Biochemist: The target is a histidine kinase from Donghicola eburneus, possibly just one domain. Its sequence is: MPYSVRIANRFLNHDVLAPLKMSRGALEMATESADADTRELLEIVMARLERISDDIESFAQVGLGALPPRLTSAGTLMSAGDRALARHFENTSFTMYAVDDLSIPSETLYAVIDSVMMRCSAKKLASRADVLLDVDSLNIVLTLQAEGTAPDAFAGRATSGTAKGTFLEEWTNVLLLRHGISLNLTWRAPE

The starting 83-residue minibinder is: RRRRDRDDDRARRRFERERDDAKILIRFLRIILAEAAAMIKLIIKILSSSPSSDSSEYAKVLKNILKPIGNIPKLVDLLKEDD

A model of the two together, with the target as the first chain:
Amino acid sequence: MPYSVRIANRFLNHDVLAPLKMSRGALEMATESADADTRELLEIVMARLERISDDIESFAQVGLGALPPRLTSAGTLMSAGDRALARHFENTSFTMYAVDDLSIPSETLYAVIDSVMMRCSAKKLASRADVLLDVDSLNIVLTLQAEGTAPDAFAGRATSGTAKGTFLEEWTNVLLLRHGISLNLTWRAPE
Amino acid sequence: RRRRDRDDDRARRRFERERDDAKILIRFLRIILAEAAAMIKLIIKILSSSPSSDSSEYAKVLKNILKPIGNIPKLVDLLKEDD
């Protein structure tokens, strides 16, 4: 792991994440003490802060793809994919065509799926997400069930979710590149 | 000699990767931590506007989080020294 990544991870864990976690009790009490209008605003901003905190934590675990190659069981990969999808949808599936171990850390798969879902704003545009990991080609096929007029179809590239302009898109592309993973995103018309 | 050429090529590719990694890392720190600081500042503003006296104490706790985030420029300088 590069020295700069180790320094940044130490800073993120000790100087950012830990103080945020220690402050959670105070934030919850402040929200409970607030009037209804103030509580509504606090809940919105706190939810955004919690998402940012989760993104920082994922980055601290995965880095820039500096995790060593590790054979990961199909069961572990399926669990990671299911967890990442469940953060964004009630109706999900994660399928793998093979049961062989893959040289993909489960934390990396989680970060990729979670980051793509968040940037696509899927909670407002889609009712379900179906993910297929094609083991032979290391290709992730992500299919989103549109709730209304589907966005223009993508050729399945993660970069097509640039609407938020966040680092998470670039970070996802680095992870995909360094692990030799391709991503294809497809929209399915509403039922 | 061919071995030396291969060793030089590996060293050059490693340097280029580390340089590119440092650029990406600096952008992450600037973007994502600025978003975190903005949300914390907004929470502090909301709490400071509240009529509750307890809100002032919660705001003080949150201001302590902003101090480490303000050290981002120093951390960025340290990361650039690896170039």

What is the site like?

Structural biologist: Mostly helical and largely hydrophobic, with some charged residues. Every structure and binding outcome here is computed, not measured.

Biochemist: The starting design is our first baseline. What would you anticipate from D21Q+L29H?

Structural biologist: A predicted decline. Binder Asp21 forms a salt bridge with target Arg178, which glutamine cannot keep, and Leu29 grazes target Leu12, an oily neighbour for histidine. The variant has no reliable pose, and either change could be responsible.

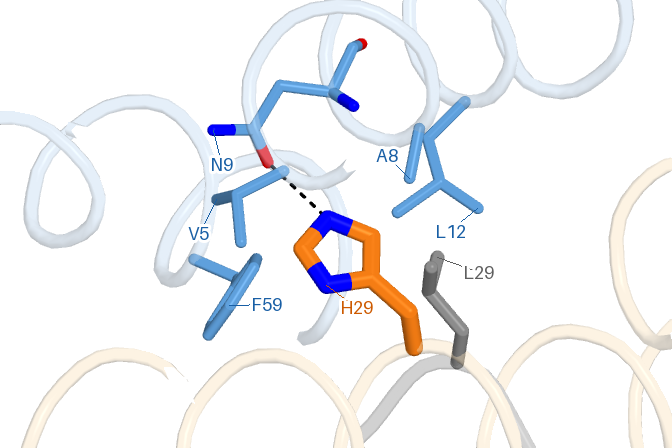
L29H near target Leu12 and Phe59, with the old side chain gray, the new one orange and target residues blue. Dashes in these pictures mark polar contacts in a single prediction; the text follows the consensus of the predictions, so the two can differ.

Biochemist: Is binding stronger or weaker with I40L+L62F?

Structural biologist: Neither; it is predicted to be about equal. Binder position 40 loses target Leu49, while the larger Phe62 keeps target Leu27 and adds Ser23. The gain and loss may cancel.

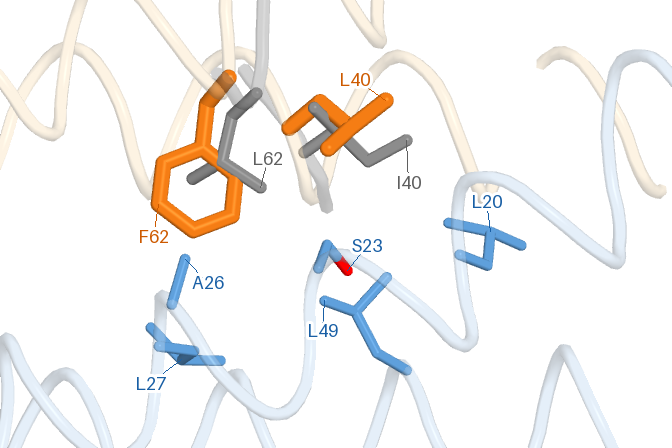
I40L+L62F with target Ser23, Leu27 and Leu49.

Biochemist: Would F28Y+L42F be a step backward?

Structural biologist: Yes, predicted binding worsens. Binder Phe28 nestles among target Leu12, Ile56, Phe59 and Phe167, where burying a hydroxyl could be costly. Binder Leu42 meets target Val45, which a ring might crowd. The new placement is too uncertain to tell.

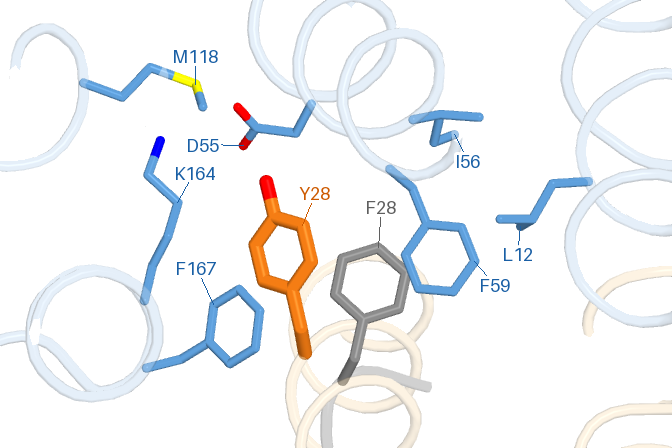
F28Y among target Leu12, Ile56, Phe59 and Phe167.

Biochemist: Does A36K+L75F impair binding?

Structural biologist: Yes, in the prediction, which yields no dependable pose. Binder Ala36 brushes target Leu49 and Ile52, probably poor company for a long, charged lysine. Enlarging binder Leu75, which rests on target Phe11, could also contribute.

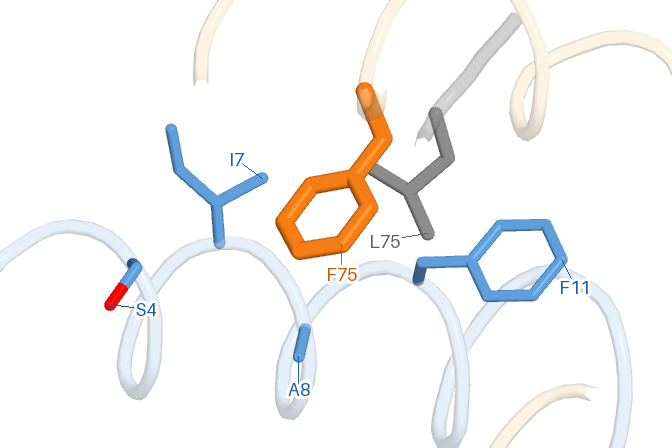
L75F near target Ile7 and Phe11.

Biochemist: With Y58F+L75V, would the complex be more or less stable?

Structural biologist: About equally stable, as modelled. Binder Phe58 keeps target Met29 and Ala30 but loses Ala26, and binder Val75 still reaches target Phe11. Most of that packing apparently survives the trimming.

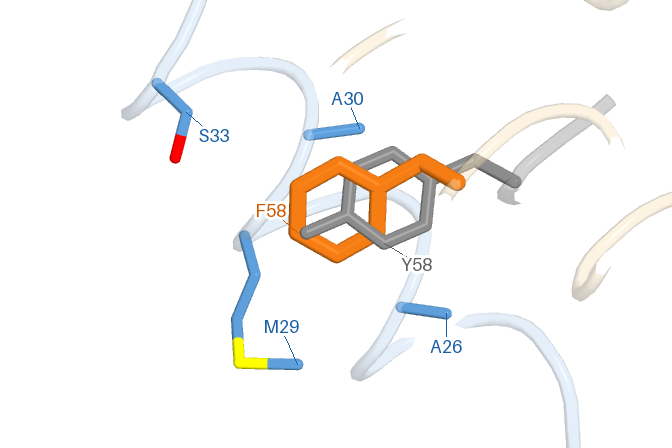
Y58F beside target Ala26, Met29 and Ala30.

Biochemist: Would F28V+Y58I hurt how the binder sticks?

Structural biologist: No, little effect is predicted. The binder shifts: its Val28 keeps target Phe59 and Phe167 but trades Leu12 and Ile56 for Glu170, while its Ile58 meets target Ala26 and Leu27. Binder Leu29 and Ile32 now reach those two phenylalanines, perhaps compensating for the missing ring.

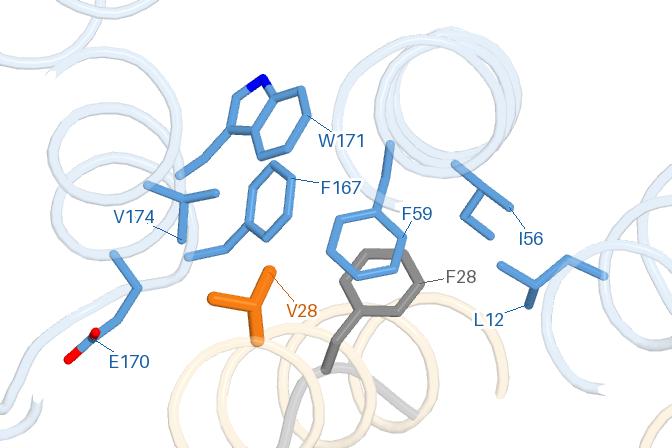
F28V with target Phe59, Phe167 and Glu170.

Biochemist: What would you expect from I43N+L79M?

Structural biologist: A large predicted decline, with no trustworthy pose. Binder Ile43 lies against target Leu27 and Val45, which offer asparagine no side-chain hydrogen bonds. That seems the likelier cause, though this trial also replaces binder Leu79, beside target Ser4.

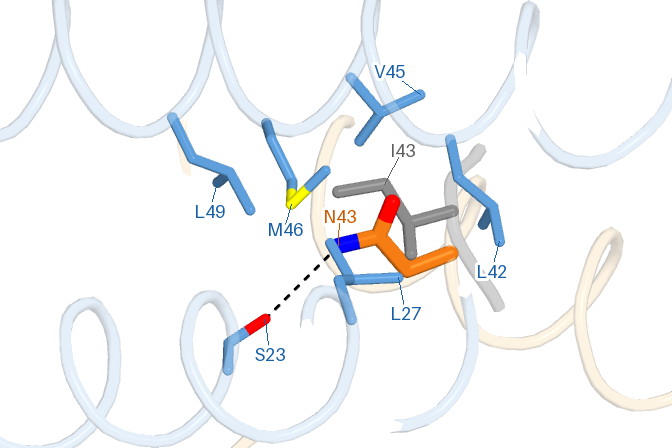
I43N near target Leu27 and Val45.

Biochemist: Stronger or weaker with L25R+L79S?

Structural biologist: About equal, by prediction. Binder Arg25 keeps target Phe59 but loses Val5 and Ala8, and binder Ser79 lets go of target Ser4. New packing elsewhere, including binder Leu29 on target Phe59, may offset this.

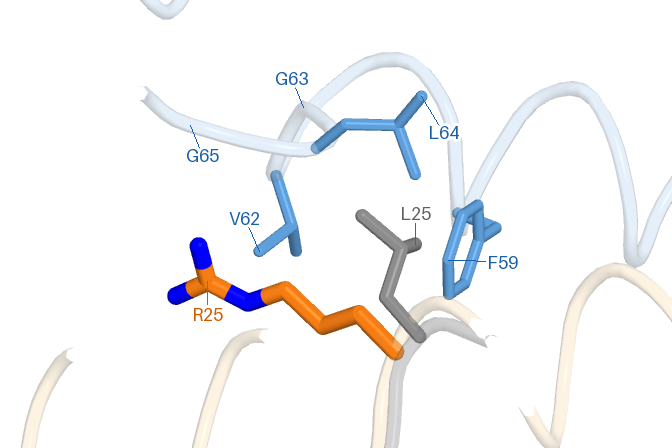
L25R near target Phe59 and Leu64, with the old binder laid onto the new pose.

Biochemist: Is L42M+L79A a step backward?

Structural biologist: No, the prediction is more like standing still. Binder Met42 covers target Val45 as leucine does, while Ala79 loses target Ser4. Again, that contact looks dispensable.

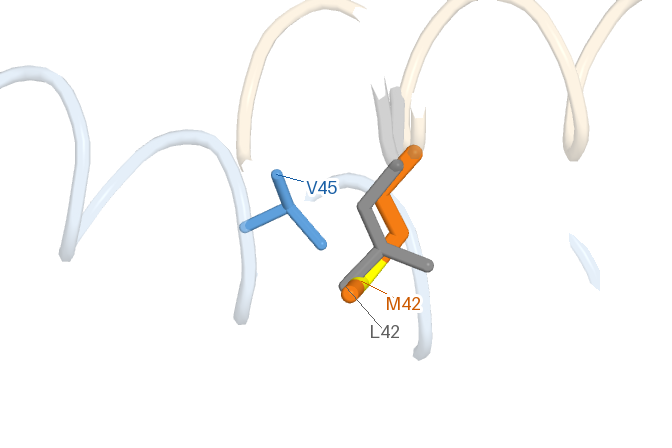
L42M beside target Val45.

Biochemist: Does I24R+Y58F impair binding?

Structural biologist: Yes, predicted binding suffers, and the pose is unresolved. Binder Ile24 sits against target Leu64 and Phe167, a greasy spot for a charge. Since Y58F is tolerated alongside L75V, suspicion falls on the arginine, without proof.

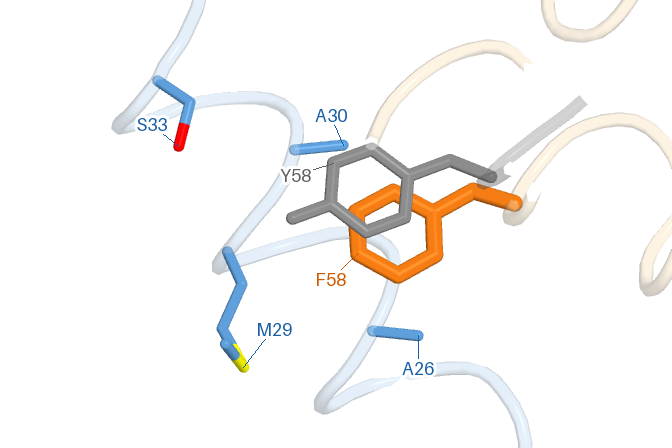
Y58F with target Met29, Ala30 and Ser33.

Biochemist: Would I24L+D54N make the complex more or less stable?

Structural biologist: More stable, as modelled, so this becomes the baseline. Binder Leu24 keeps target Phe167 and trades Leu64 for Glu170. In the binder's loop, Asn54 just reaches target Ser33, where aspartate has no steady contact. Binder Glu35 also gains a salt bridge to target Lys164. Either the altered branching or the removed charge might help.

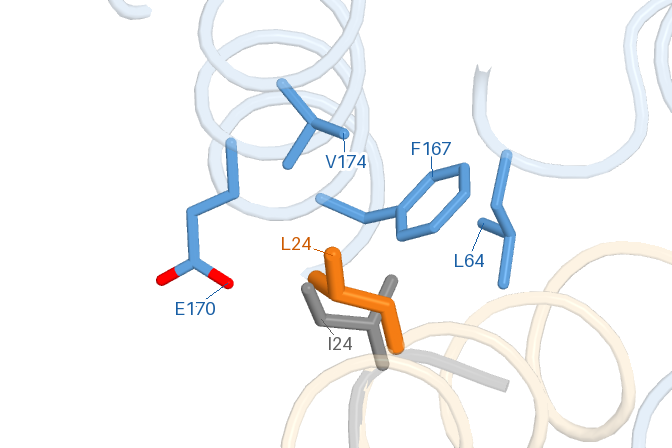
I24L with target Leu64, Phe167 and Glu170.

Biochemist: On that baseline, would L24Y+Y58L hurt?

Structural biologist: Yes, it's predicted to hurt. Binder Tyr24 keeps target Phe167 and swaps Glu170 for Trp171 and Val174, while binder position 58 moves from target Met29 and Ala30 to Ala26 and Leu27. The bridge to target Lys164 disappears, so fitting these side chains may cost contacts elsewhere.

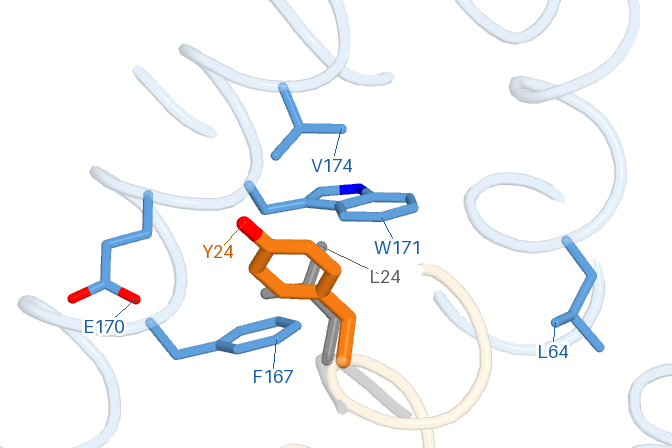
L24Y with target Phe167, Trp171 and Val174.

Biochemist: What do you anticipate for Y58V+L66T?

Structural biologist: A decline in predicted binding. Binder Val58 keeps target Ala30 but loses Met29. Binder Leu66 covers target Pro19, Leu20 and Ser23, whereas the smaller, polar threonine holds none steadily. The second helix probably loses too much hydrophobic contact.

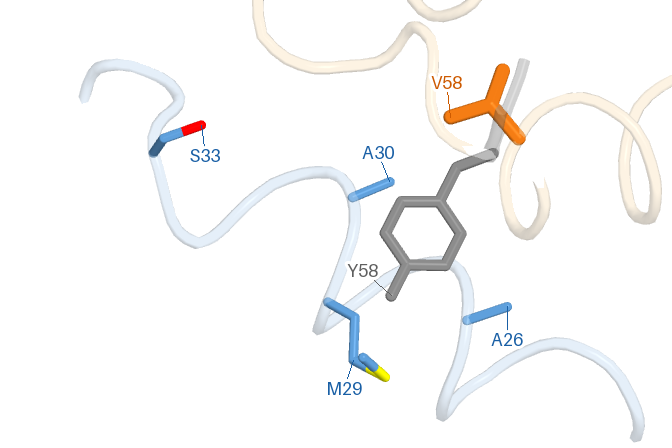
Y58V near target Met29 and Ala30.

Biochemist: Stronger or weaker for P51E+P68E?

Structural biologist: Weaker, the prediction says. Binder Pro51 grazes target Asp35, and binder Pro68 rests on target Asp15 and Pro19. The glutamates retain only a faint touch on that proline. Both add negative charge near target aspartates, so repulsion is plausible.

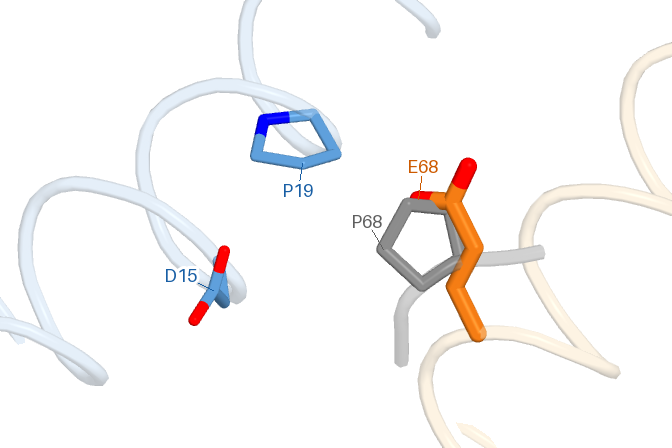
P68E with target Asp15 and Pro19.

Biochemist: Would R27K+R30K set the binder back?

Structural biologist: No, predicted binding holds steady. Binder Lys27 preserves arginine's salt bridge to target Glu170, suggesting either positive side chain serves. Binder position 30 has no lasting target contact either way.

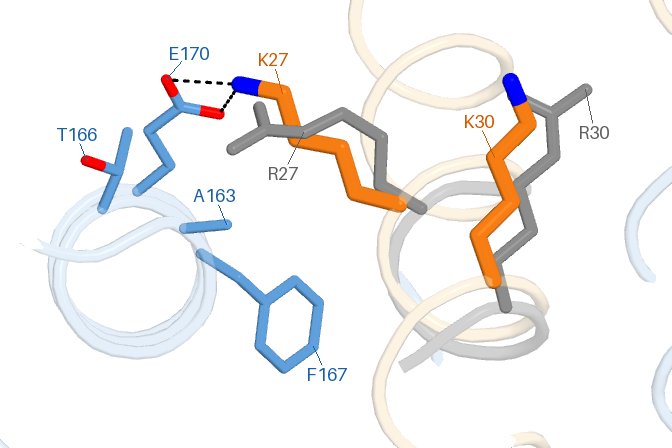
R27K+R30K with target Phe167 and Glu170.

Biochemist: Does N64R+P68I impair binding?

Structural biologist: No, it improves predicted binding, and both changes join the baseline. The pose shifts, and binder Arg64 lies against target Pro19 and Met22, where asparagine has no steady partner. Binder position 68 moves from target Asp15 and Pro19 to Val16 and Leu20. Isoleucine suits that hydrophobic patch, and removing proline may steady the helix, but the two changes' effects can't be separated.

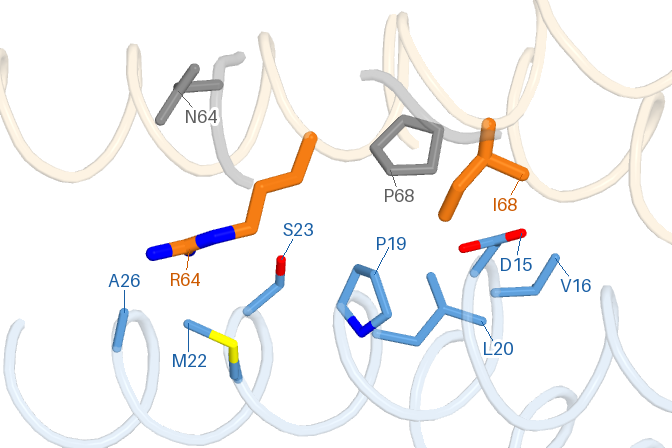
N64R+P68I near target Val16, Pro19, Leu20 and Met22, with the old binder laid onto the new pose.

Biochemist: With L25I+R64L added, is the complex more or less stable?

Structural biologist: More stable by prediction, so both are kept. Binder Ile25 retains target Ala8 and Phe59, exchanging Val5 for Ser4 and Leu64. The binder's own Leu64 keeps target Pro19 and Met22 and adds Ser23, suggesting that spot needs packing rather than charge. Binder Glu18 also gains hydrogen bonds to target Ser4. Either change could carry the improvement.

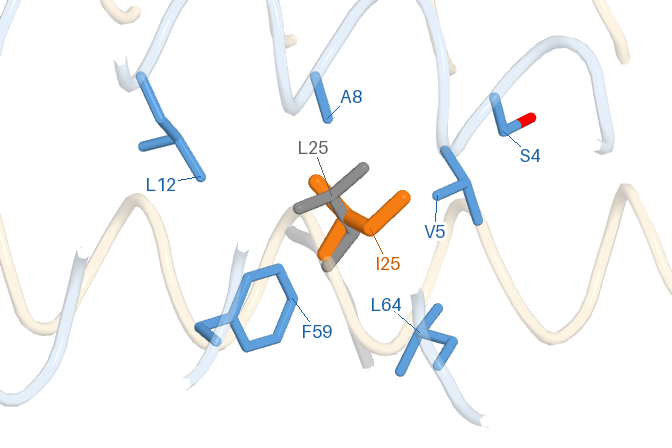
L25I with target Ser4, Ala8, Phe59 and Leu64.

Biochemist: Which design comes out best overall?

Structural biologist: That one, carrying I24L+L25I+D54N+N64L+P68I relative to the start. It is predicted to bind far better than the starting design, with a confidently modelled interface. Its sequence is: RRRRDRDDDRARRRFERERDDAKLIIRFLRIILAEAAAMIKLIIKILSSSPSSNSSEYAKVLKLILKIIGNIPKLVDLLKEDD

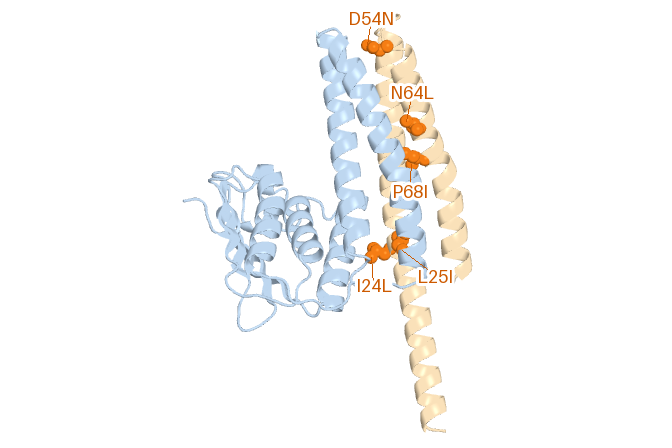
The whole final complex, with the target pale blue, the binder pale orange and side chains that differ from the start as orange spheres.

Biochemist: So what does this target want from a binder?

Structural biologist: The predictions favor two helices with long hydrophobic faces. On the first, binder Leu24, Ile25 and Phe28 cover the patch around target Phe59, Leu64 and Phe167, while binder Met39, Leu42 and Ile43 gather around target Val45. On the second, aliphatic side chains at binder positions 64 and 68 suit the surface around target Pro19, and binder Tyr58 covers target Ala30. Complementary charges flank this packing: binder Asp21, Arg27 and Glu35 pair with target Arg178, Glu170 and Arg48, respectively.

Binder position 79 tolerates small residues, and 25 even accepts arginine in one pairing. Otherwise, the predictions argue against polar or charged residues at binder positions 24, 29, 36, 66 and especially 43, tyrosine at 24 or 28, and glutamate near the target's aspartates. Every trial pairs two changes, so each of these single-position lessons remains an inference.